The target, a glutathione peroxidase from Bacteroidota, poses a chemical problem typical of a site built mostly from loops. Exposed backbone groups, aromatic rings and charges of both signs lie close together, and a binder has to cover the nonpolar surface without stranding the polar groups.

Target sequence: MGFHDLKAISAQGDTVRMDRFRGMKVLVVNTASECGYTPQYQQLQELYSTYKDRGLVVLAFPSNDFGGQEPGSNEEVVAFCESRYAVTFPIMGKVHVTGTRQDPVFRWLTSREENGKLEVEMDWNFRKFLIDEEGRLVTTFAPATSPLDPAILDHLGPAE

Starting binder, a helical miniprotein of 63 residues: MKFTKEELDIFYEIWEEIMEDLENKFDSSSSKKEKKVLQMKLEIVDKFFFHLFREQGYKDLRQ

Modelled complex:
Amino acid sequence: MGFHDLKAISAQGDTVRMDRFRGMKVLVVNTASECGYTPQYQQLQELYSTYKDRGLVVLAFPSNDFGGQEPGSNEEVVAFCESRYAVTFPIMGKVHVTGTRQDPVFRWLTSREENGKLEVEMDWNFRKFLIDEEGRLVTTFAPATSPLDPAILDHLGPAE
Amino acid sequence: MKFTKEELDIFYEIWEEIMEDLENKFDSSSSKKEKKVLQMKLEIVDKFFFHLFREQGYKDLRQ
């Protein structure tokens, strides 16, 4: 079972099948609007703008699981992202990223039995997961890692 | 109380260092008890600094 076998719901309520990202690198991030890391939306947008035409997509999954820092509706989250950070990458509907109601995407990302690569426990908002063009999990990056950190950029190659 | 932008930049760096240290400890721990405490620390530290930054109008955290 690979990443491309999964699906998620967009903030607008549409089904997003992950197989539409076949041939692209995907950066998945759990997000929040009221977190000390929320300014990372700026760097996420910069990363996306720089690499979108070279096969990168960023998928933000808002979640209220840590600190209650995403209290608003999906519509409020989208409005916030657009108005404050000019976000143009996809925003998913709010999900649980841990616990018994963990979203299937995050269950796949965090369970080695599912993803075949790594076992990780979600710690806080703005953890990043990199998926390759074939839907294989490459690695994860801690919340403190900037979206523009060399550790992430080295996986994406030269900008241009 | 009002801080200068330079002071807030330094506070932001301090906050990032603390969060990074806690996150690294979380990732390297094999203890469920320790991870629970580390997550509580992450929450407390983030809440404190988020409210400080929001009150000061720093980095567009004005929600």

All structures here are predicted, and every outcome is computed from the modelled interface rather than measured. Mutations are always in the binder, and each mutant is compared with the parent, the best design so far.

L42Y with F50N renders the binder far less potent in prediction. In the parent, these helix 2 residues both touch the target, L42 at D123 and W124, and F50 at E34 and C35. The mutant has no reliable pose. Crowding at one spot and lost aromatic surface at the other are both plausible causes.

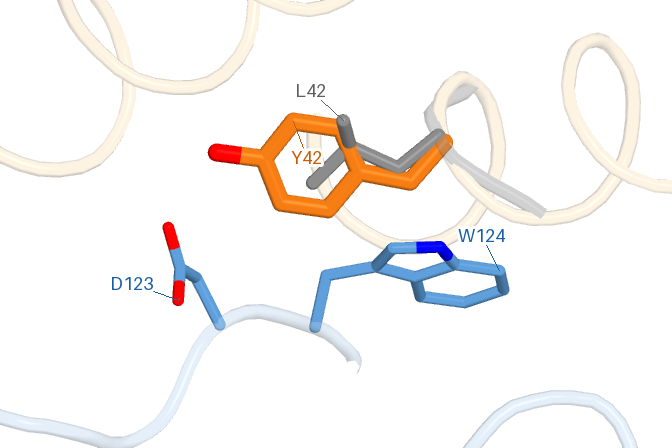
L42Y overlaid on the parent's pose near target D123 and W124, with the old side chain gray, the new one orange and target residues blue. Throughout, dashed lines are the polar contacts of just the one model drawn; the description keeps to bonds found in a majority of the models.

I'd call W15F with F50Y a loser for predicted binding. W15, in helix 1, lies against target G36 and Y37 in the parent. The mutations shrink that ring system and add a hydroxyl at position 50. Both look conservative, but the mutant cannot be placed with confidence, and I cannot tell which is responsible.

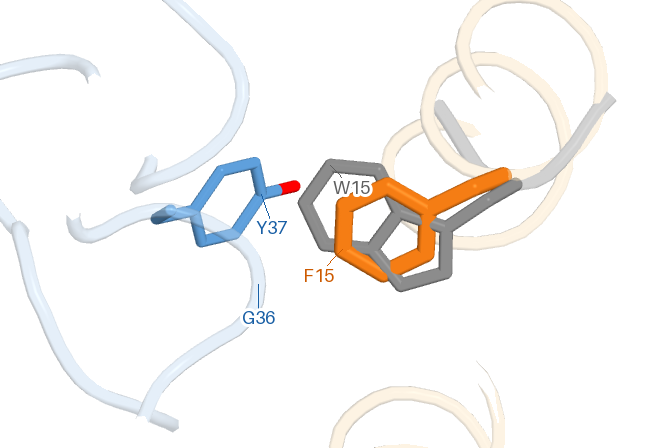
W15F overlaid on the parent's pose beside target G36 and Y37.

Assuming the binder acquires E43T and R62L, the complex is expected to be far more stable. In helix 2, E43 touches target G67 and W124, while threonine keeps only W124. Position 62, in helix 3, grazes target R84 before and after. Binder D46 gains contact with target C35, and binder L42 loses target D123. These small shifts hardly explain so large a gain. Removing a carboxylate beside a tryptophan may help, as may removing a positive charge near an arginine. This mutant becomes the parent.

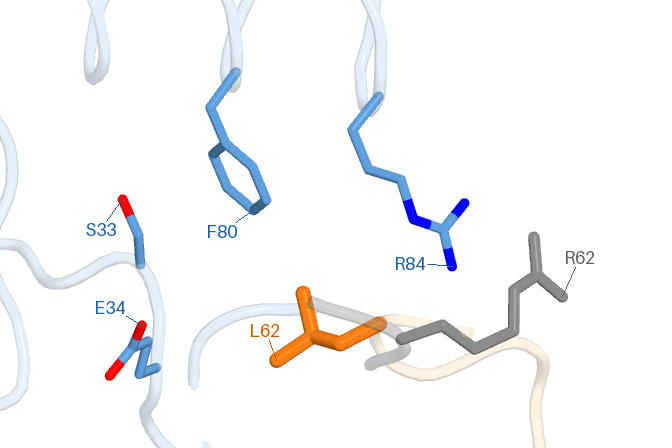
R62L with target S33, E34, F80 and R84.

The predicted affinity of the E23I, D27N mutant probably sinks far below the parent's. In helix 1, E23 hydrogen-bonds to target Y37 and the A144 backbone and touches P143, while D27 forms a salt bridge with target R127. The mutant sits differently, with I23 touching only Y37 and N27 skimming target A144, T145, S146 and D149. With the whole pose changed, no single mutation or lost bond can take the blame.

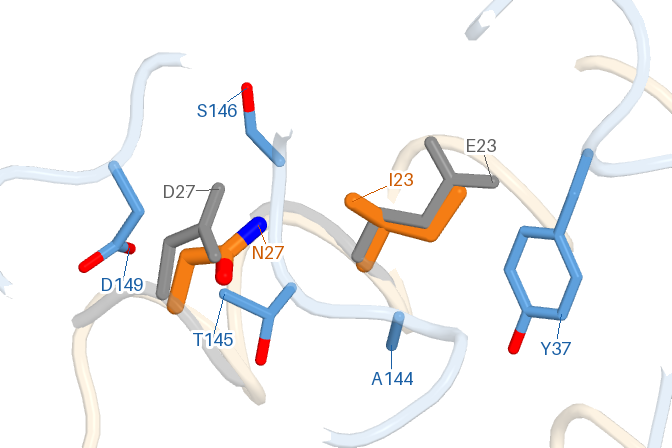
E23I and D27N, with the parent overlaid on the new pose, near target Y37, A144, T145, S146 and D149.

Modelling suggests that, upon W15V and D46S, the binder loses a great deal of affinity. The parent's D46, in helix 2, rests against target C35 and W124 and hydrogen-bonds to Q69 and the G36 backbone. No dependable complex emerges for the mutant. Serine may be too short to span those partners, and valine offers much less surface than tryptophan.

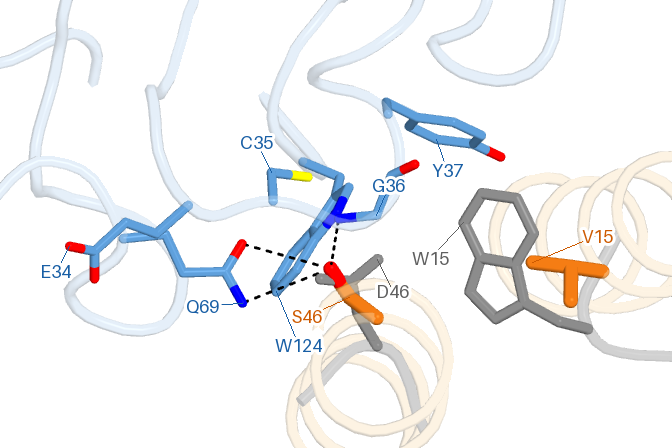
D46S and W15V among target C35, G36, Y37, Q69 and W124.

F26A with Q39N is predicted to leave the binder far less potent. F26, in helix 1, covers target E121, M122 and D123. Q39, in helix 2, touches target F66 and hydrogen-bonds to the backbone of M122 and D123. The mutant's placement is uncertain, but shortening two side chains that hold the same loop could well release it.

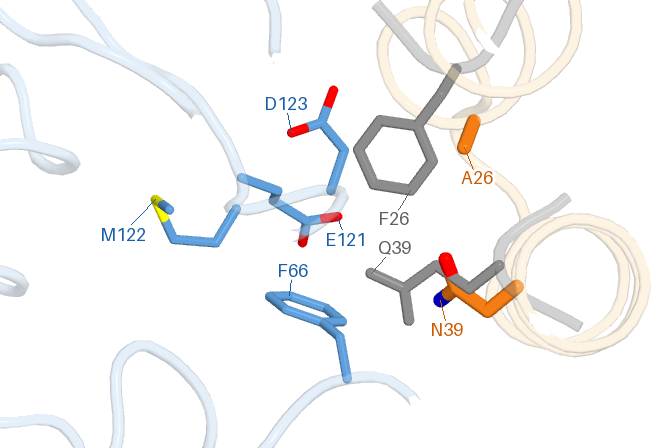
Q39N and F26A beside target F66, E121, M122 and D123.

I'd call E20V with T43Q neutral for predicted binding, so the parent stays. In helix 1, valine only brushes target A144, where E20 makes fuller contact. Q43 reaches target G67 as well as W124, while binder M19 loses W124. Unless the two effects cancel, position 43 accepts either uncharged polar side chain.

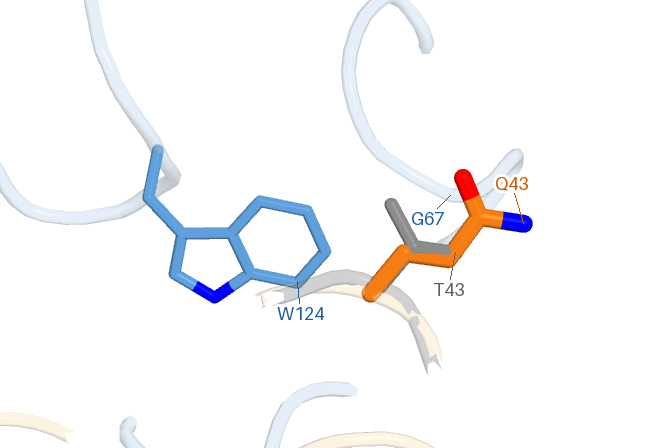
T43Q next to target G67 and W124.

If the binder acquires K35Y and Q39H, the modelled complex becomes less stable. K35, in helix 2, forms a salt bridge with target E121, whereas tyrosine merely leans on it. H39 keeps the glutamine's backbone hydrogen bonds and its contact with target F66, and adds packing against D123. The lost charge pair is the more visible suspect, though the histidine may contribute.

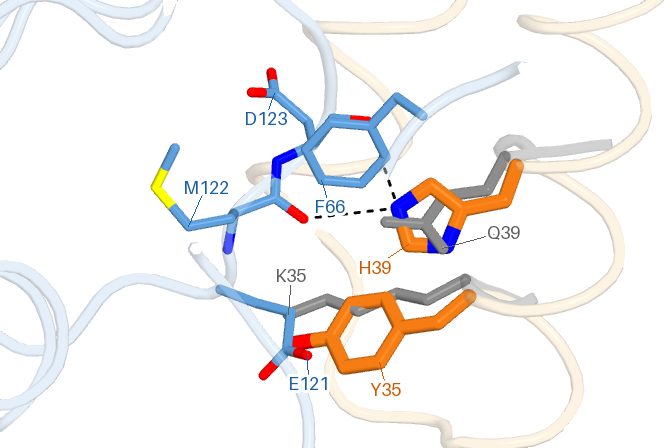
Q39H and K35Y with target F66, E121, M122 and D123.

With D46I and L61I, computed affinity probably falls well below the parent's. L61, in helix 3, touches target P39 in the parent, and the mutant yields no trustworthy pose. Isoleucine at 46 cannot make the aspartate's side-chain hydrogen bonds, which seems a greater disruption than moving a branch point at 61.

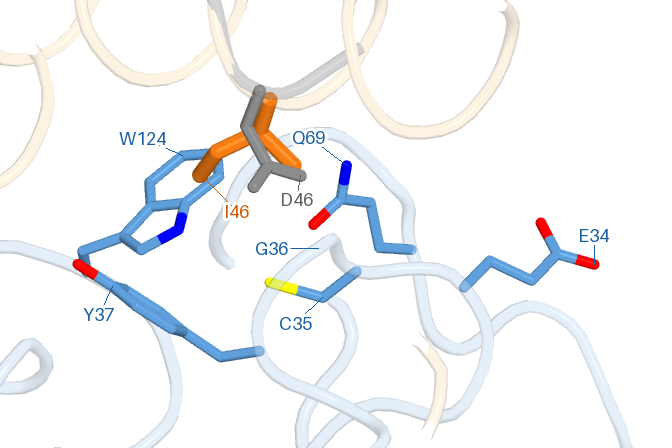
D46I overlaid on the parent's pose among target C35, G36, Q69 and W124.

Upon D46V and D60E, modelling suggests a large loss of affinity. The parent's D60, in helix 3, touches target R84 and hydrogen-bonds to it through the binder backbone, as glutamate could in principle also do. With no credible mutant pose to inspect, I suspect the valine, another nonpolar group facing hydrogen-bond partners.

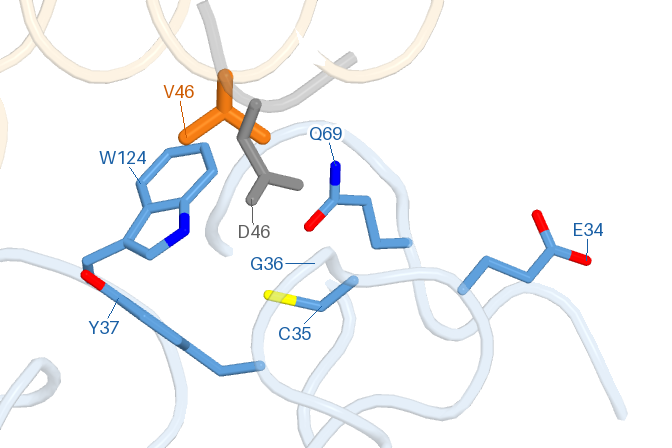
D46V among target C35, G36, Q69 and W124.

F26L with D46I renders the binder much less potent in the model. Leucine removes the ring that lies over target E121 to D123, and isoleucine again removes the carboxylate at 46. The new contacts cannot be read reliably. D46I has now fared badly with two different partners, which points toward it without isolating it.

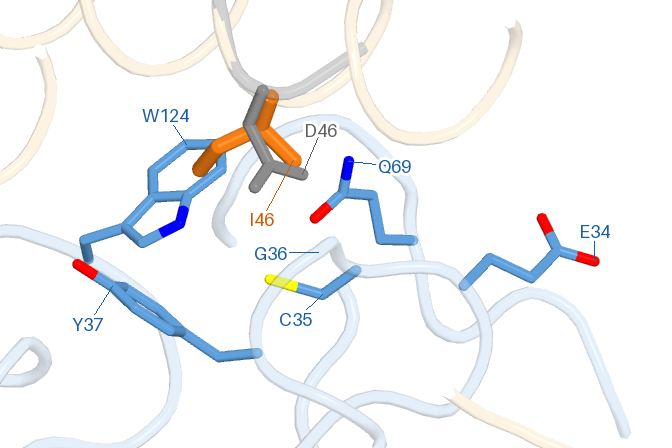
D46I on the parent's pose, with target E34, C35, G36, Y37, Q69 and W124.

I'd call E23K with F50Y a heavy loser for predicted binding. In the parent, E23 bonds to target Y37 and A144, and F50 covers target E34 to G36. The mutant finds no convincing position. Lysine may be unwelcome near target R127, but F50Y has appeared in a losing pair before and could share the blame.

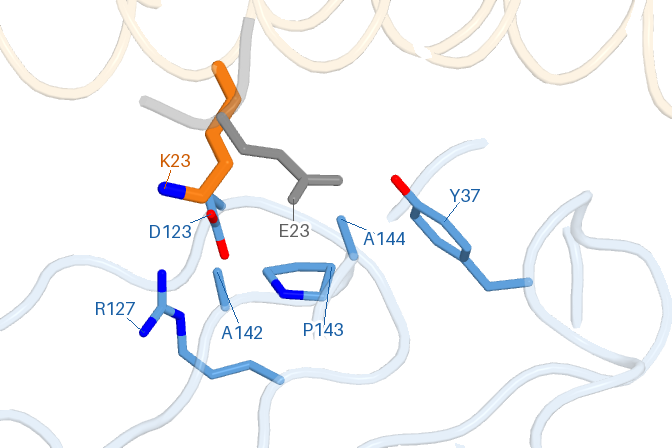
E23K near target Y37, D123, R127, P143 and A144.

Assuming the binder takes on E20W and D46N, the complex is predicted to be far less stable. Tryptophan adds considerable bulk where E20 meets target A144. Asparagine keeps the shape of D46, but loses its charge and swaps an acceptor for a donor. Either could matter, and the pose is too uncertain to decide.

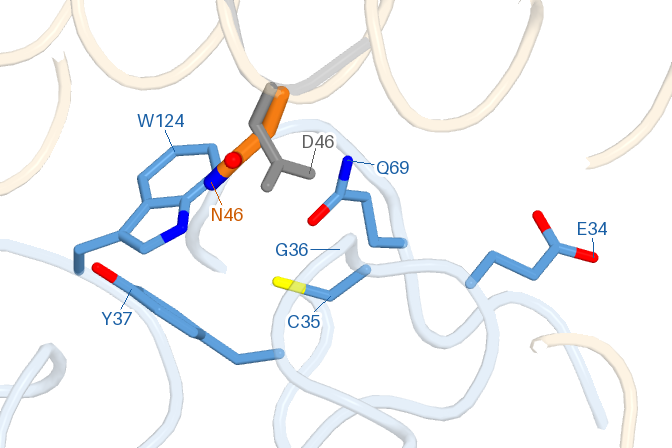
D46N overlaid on the parent's pose among target C35, G36, Q69 and W124.

The modelled affinity of the D46Q, F50H mutant probably drops far below the parent's. Both original residues press against target C35, one helical turn apart, and the mutant has no well-defined binding mode. Glutamine is longer than aspartate and neutral, while histidine is more polar than phenylalanine. Every replacement of D46 has accompanied a large loss, suggesting that polarity alone is not enough there.

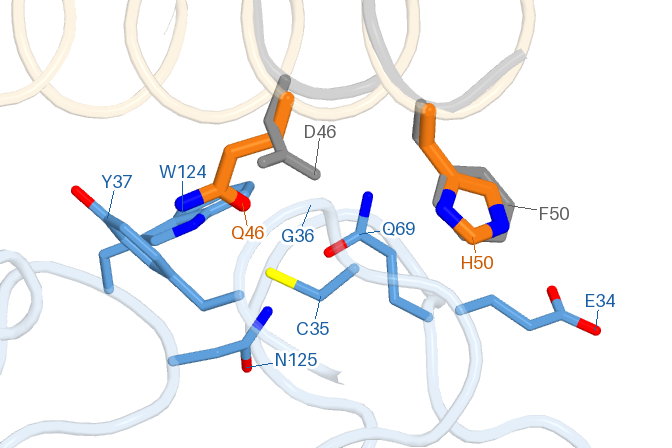
D46Q and F50H overlaid on the parent's pose near target E34, C35, G36, Q69 and W124.

Modelling suggests that, upon R54E and K59F, the binder gains affinity. Position 54, in helix 2, has no consistent target contact in either form. Neither does K59, in helix 3 of this parent, but F59 settles against target P39. Binder L62 also reaches P39 as L61 leaves it, and binder Y12 gains a hydrogen bond to the target G36 backbone. The hydrogen bonds from binder Q39 to target M122 and from binder D60 to target R84 are lost. Aromatic rings stack well on proline, a plausible source of the gain, although the change in charge may also count. Both mutations carry forward.

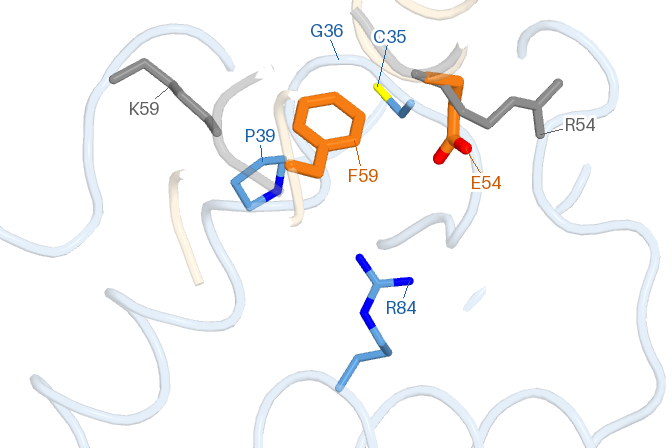
K59F and R54E with target C35, G36, P39 and R84.

W15L with F59R makes the binder far less potent in prediction. W15 lies against target G36 and Y37, whereas leucine scarcely reaches G36. R59 gives up target P39 for F80 and R84, making a backbone hydrogen bond to R84 but bringing two positive charges together. The loss of two aromatic contacts, perhaps with some repulsion, is a reasonable explanation.

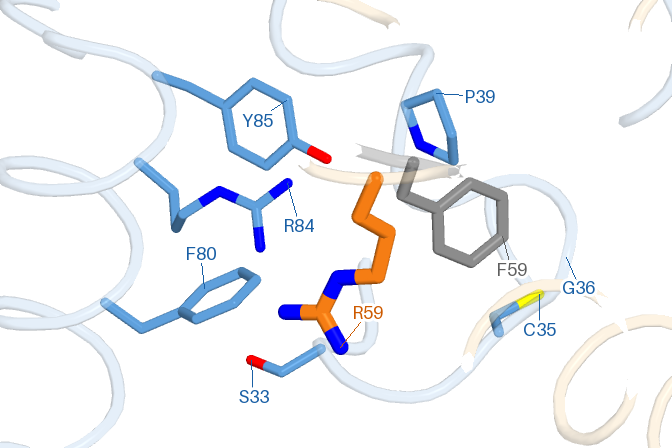
F59R near target P39, F80, R84 and Y85.

I'd call D27A with L62V neutral for modelled binding, and the parent is kept. Alanine loses the salt bridge to target R127, but also removes a negative charge close to target D123, so the effects may offset. V62 leaves target P39 and just grazes Q42. Elsewhere, binder Y12 gains packing on target G36, binder Q63 engages target R84 and Y85, and binder K47 loses target G67. The R127 salt bridge appears dispensable in this setting.

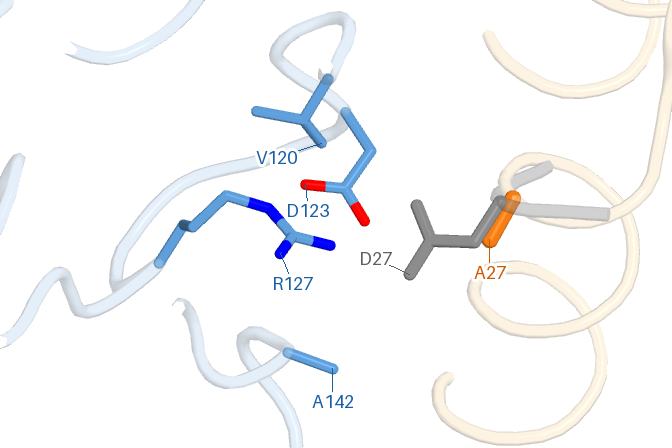
D27A with target V120, D123, R127 and A142.

The predicted affinity of the E23I, K47Q mutant probably rises far above the parent's. I23 gives up the glutamate's hydrogen bonds but nestles among target Y37, D123, W124 and P143, with no charge to repel D123. In helix 2, Q47 hydrogen-bonds to the backbone of target G67, which lysine only touches. Binder D27 gains packing on target D123, while binder F26 and T43 lose target M122 and W124 respectively. Better nonpolar packing and the new bond may both contribute. E23I fares badly alongside D27N in an earlier parent, so its companion mutation or the background evidently matters. Both mutations are kept.

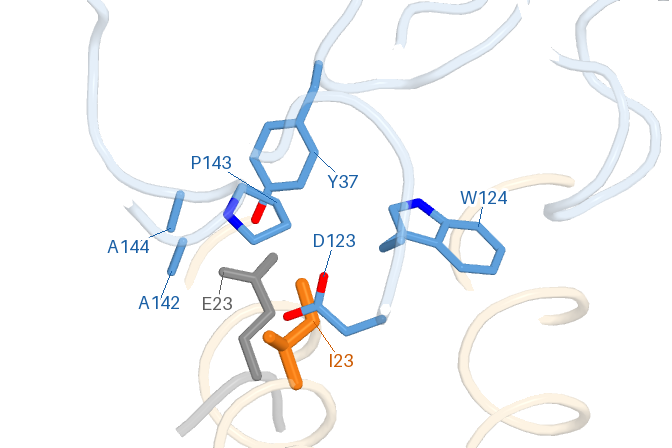
E23I among target Y37, D123, W124, P143 and A144.

That mutant is the best design overall, with predicted binding far better than the start's. It carries E23I, E43T, K47Q, R54E, K59F and R62L.

Final sequence: MKFTKEELDIFYEIWEEIMEDLINKFDSSSSKKEKKVLQMKLTIVDQFFFHLFEEQGYFDLLQ

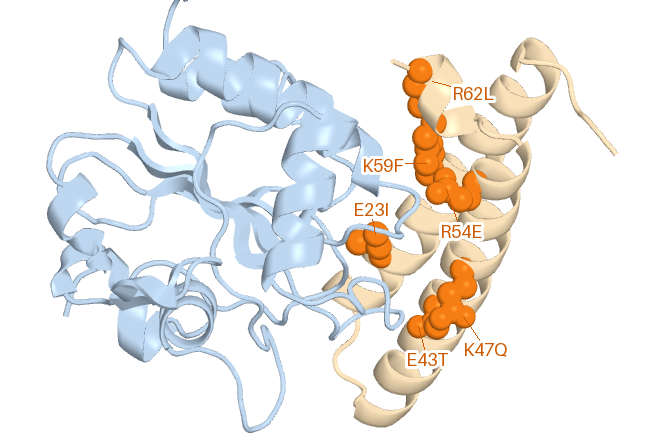
The whole final complex, with the target pale blue, the binder pale orange and side chains that differ from the start as orange spheres.

Because the mutations come in pairs, the preferences at single positions are inferences. The predictions most consistently favor aspartate at binder position 46, which in the final complex hydrogen-bonds to target W124 and the G36 backbone. Around it they favor large nonpolar side chains: W15 on target G36 and Y37, F50 on E34 and C35, L42 on W124, and F26 along E121 and D123. The best design adds isoleucine at 23 between target Y37, W124 and P143, and covers target P39 with F59 and L62.

Among polar contacts, the predictions favor glutamines at binder positions 39 and 47 to pair with exposed loop backbone, lysine at 35 opposite target E121, and an uncharged polar residue at 43. Positions 20, 27 and 62 tolerate at least some smaller side chains. The changes the predictions argue against are replacing D46, shrinking the aromatics at 15 and 26, making position 50 more polar, and placing positive charge at 23 or close to target R84.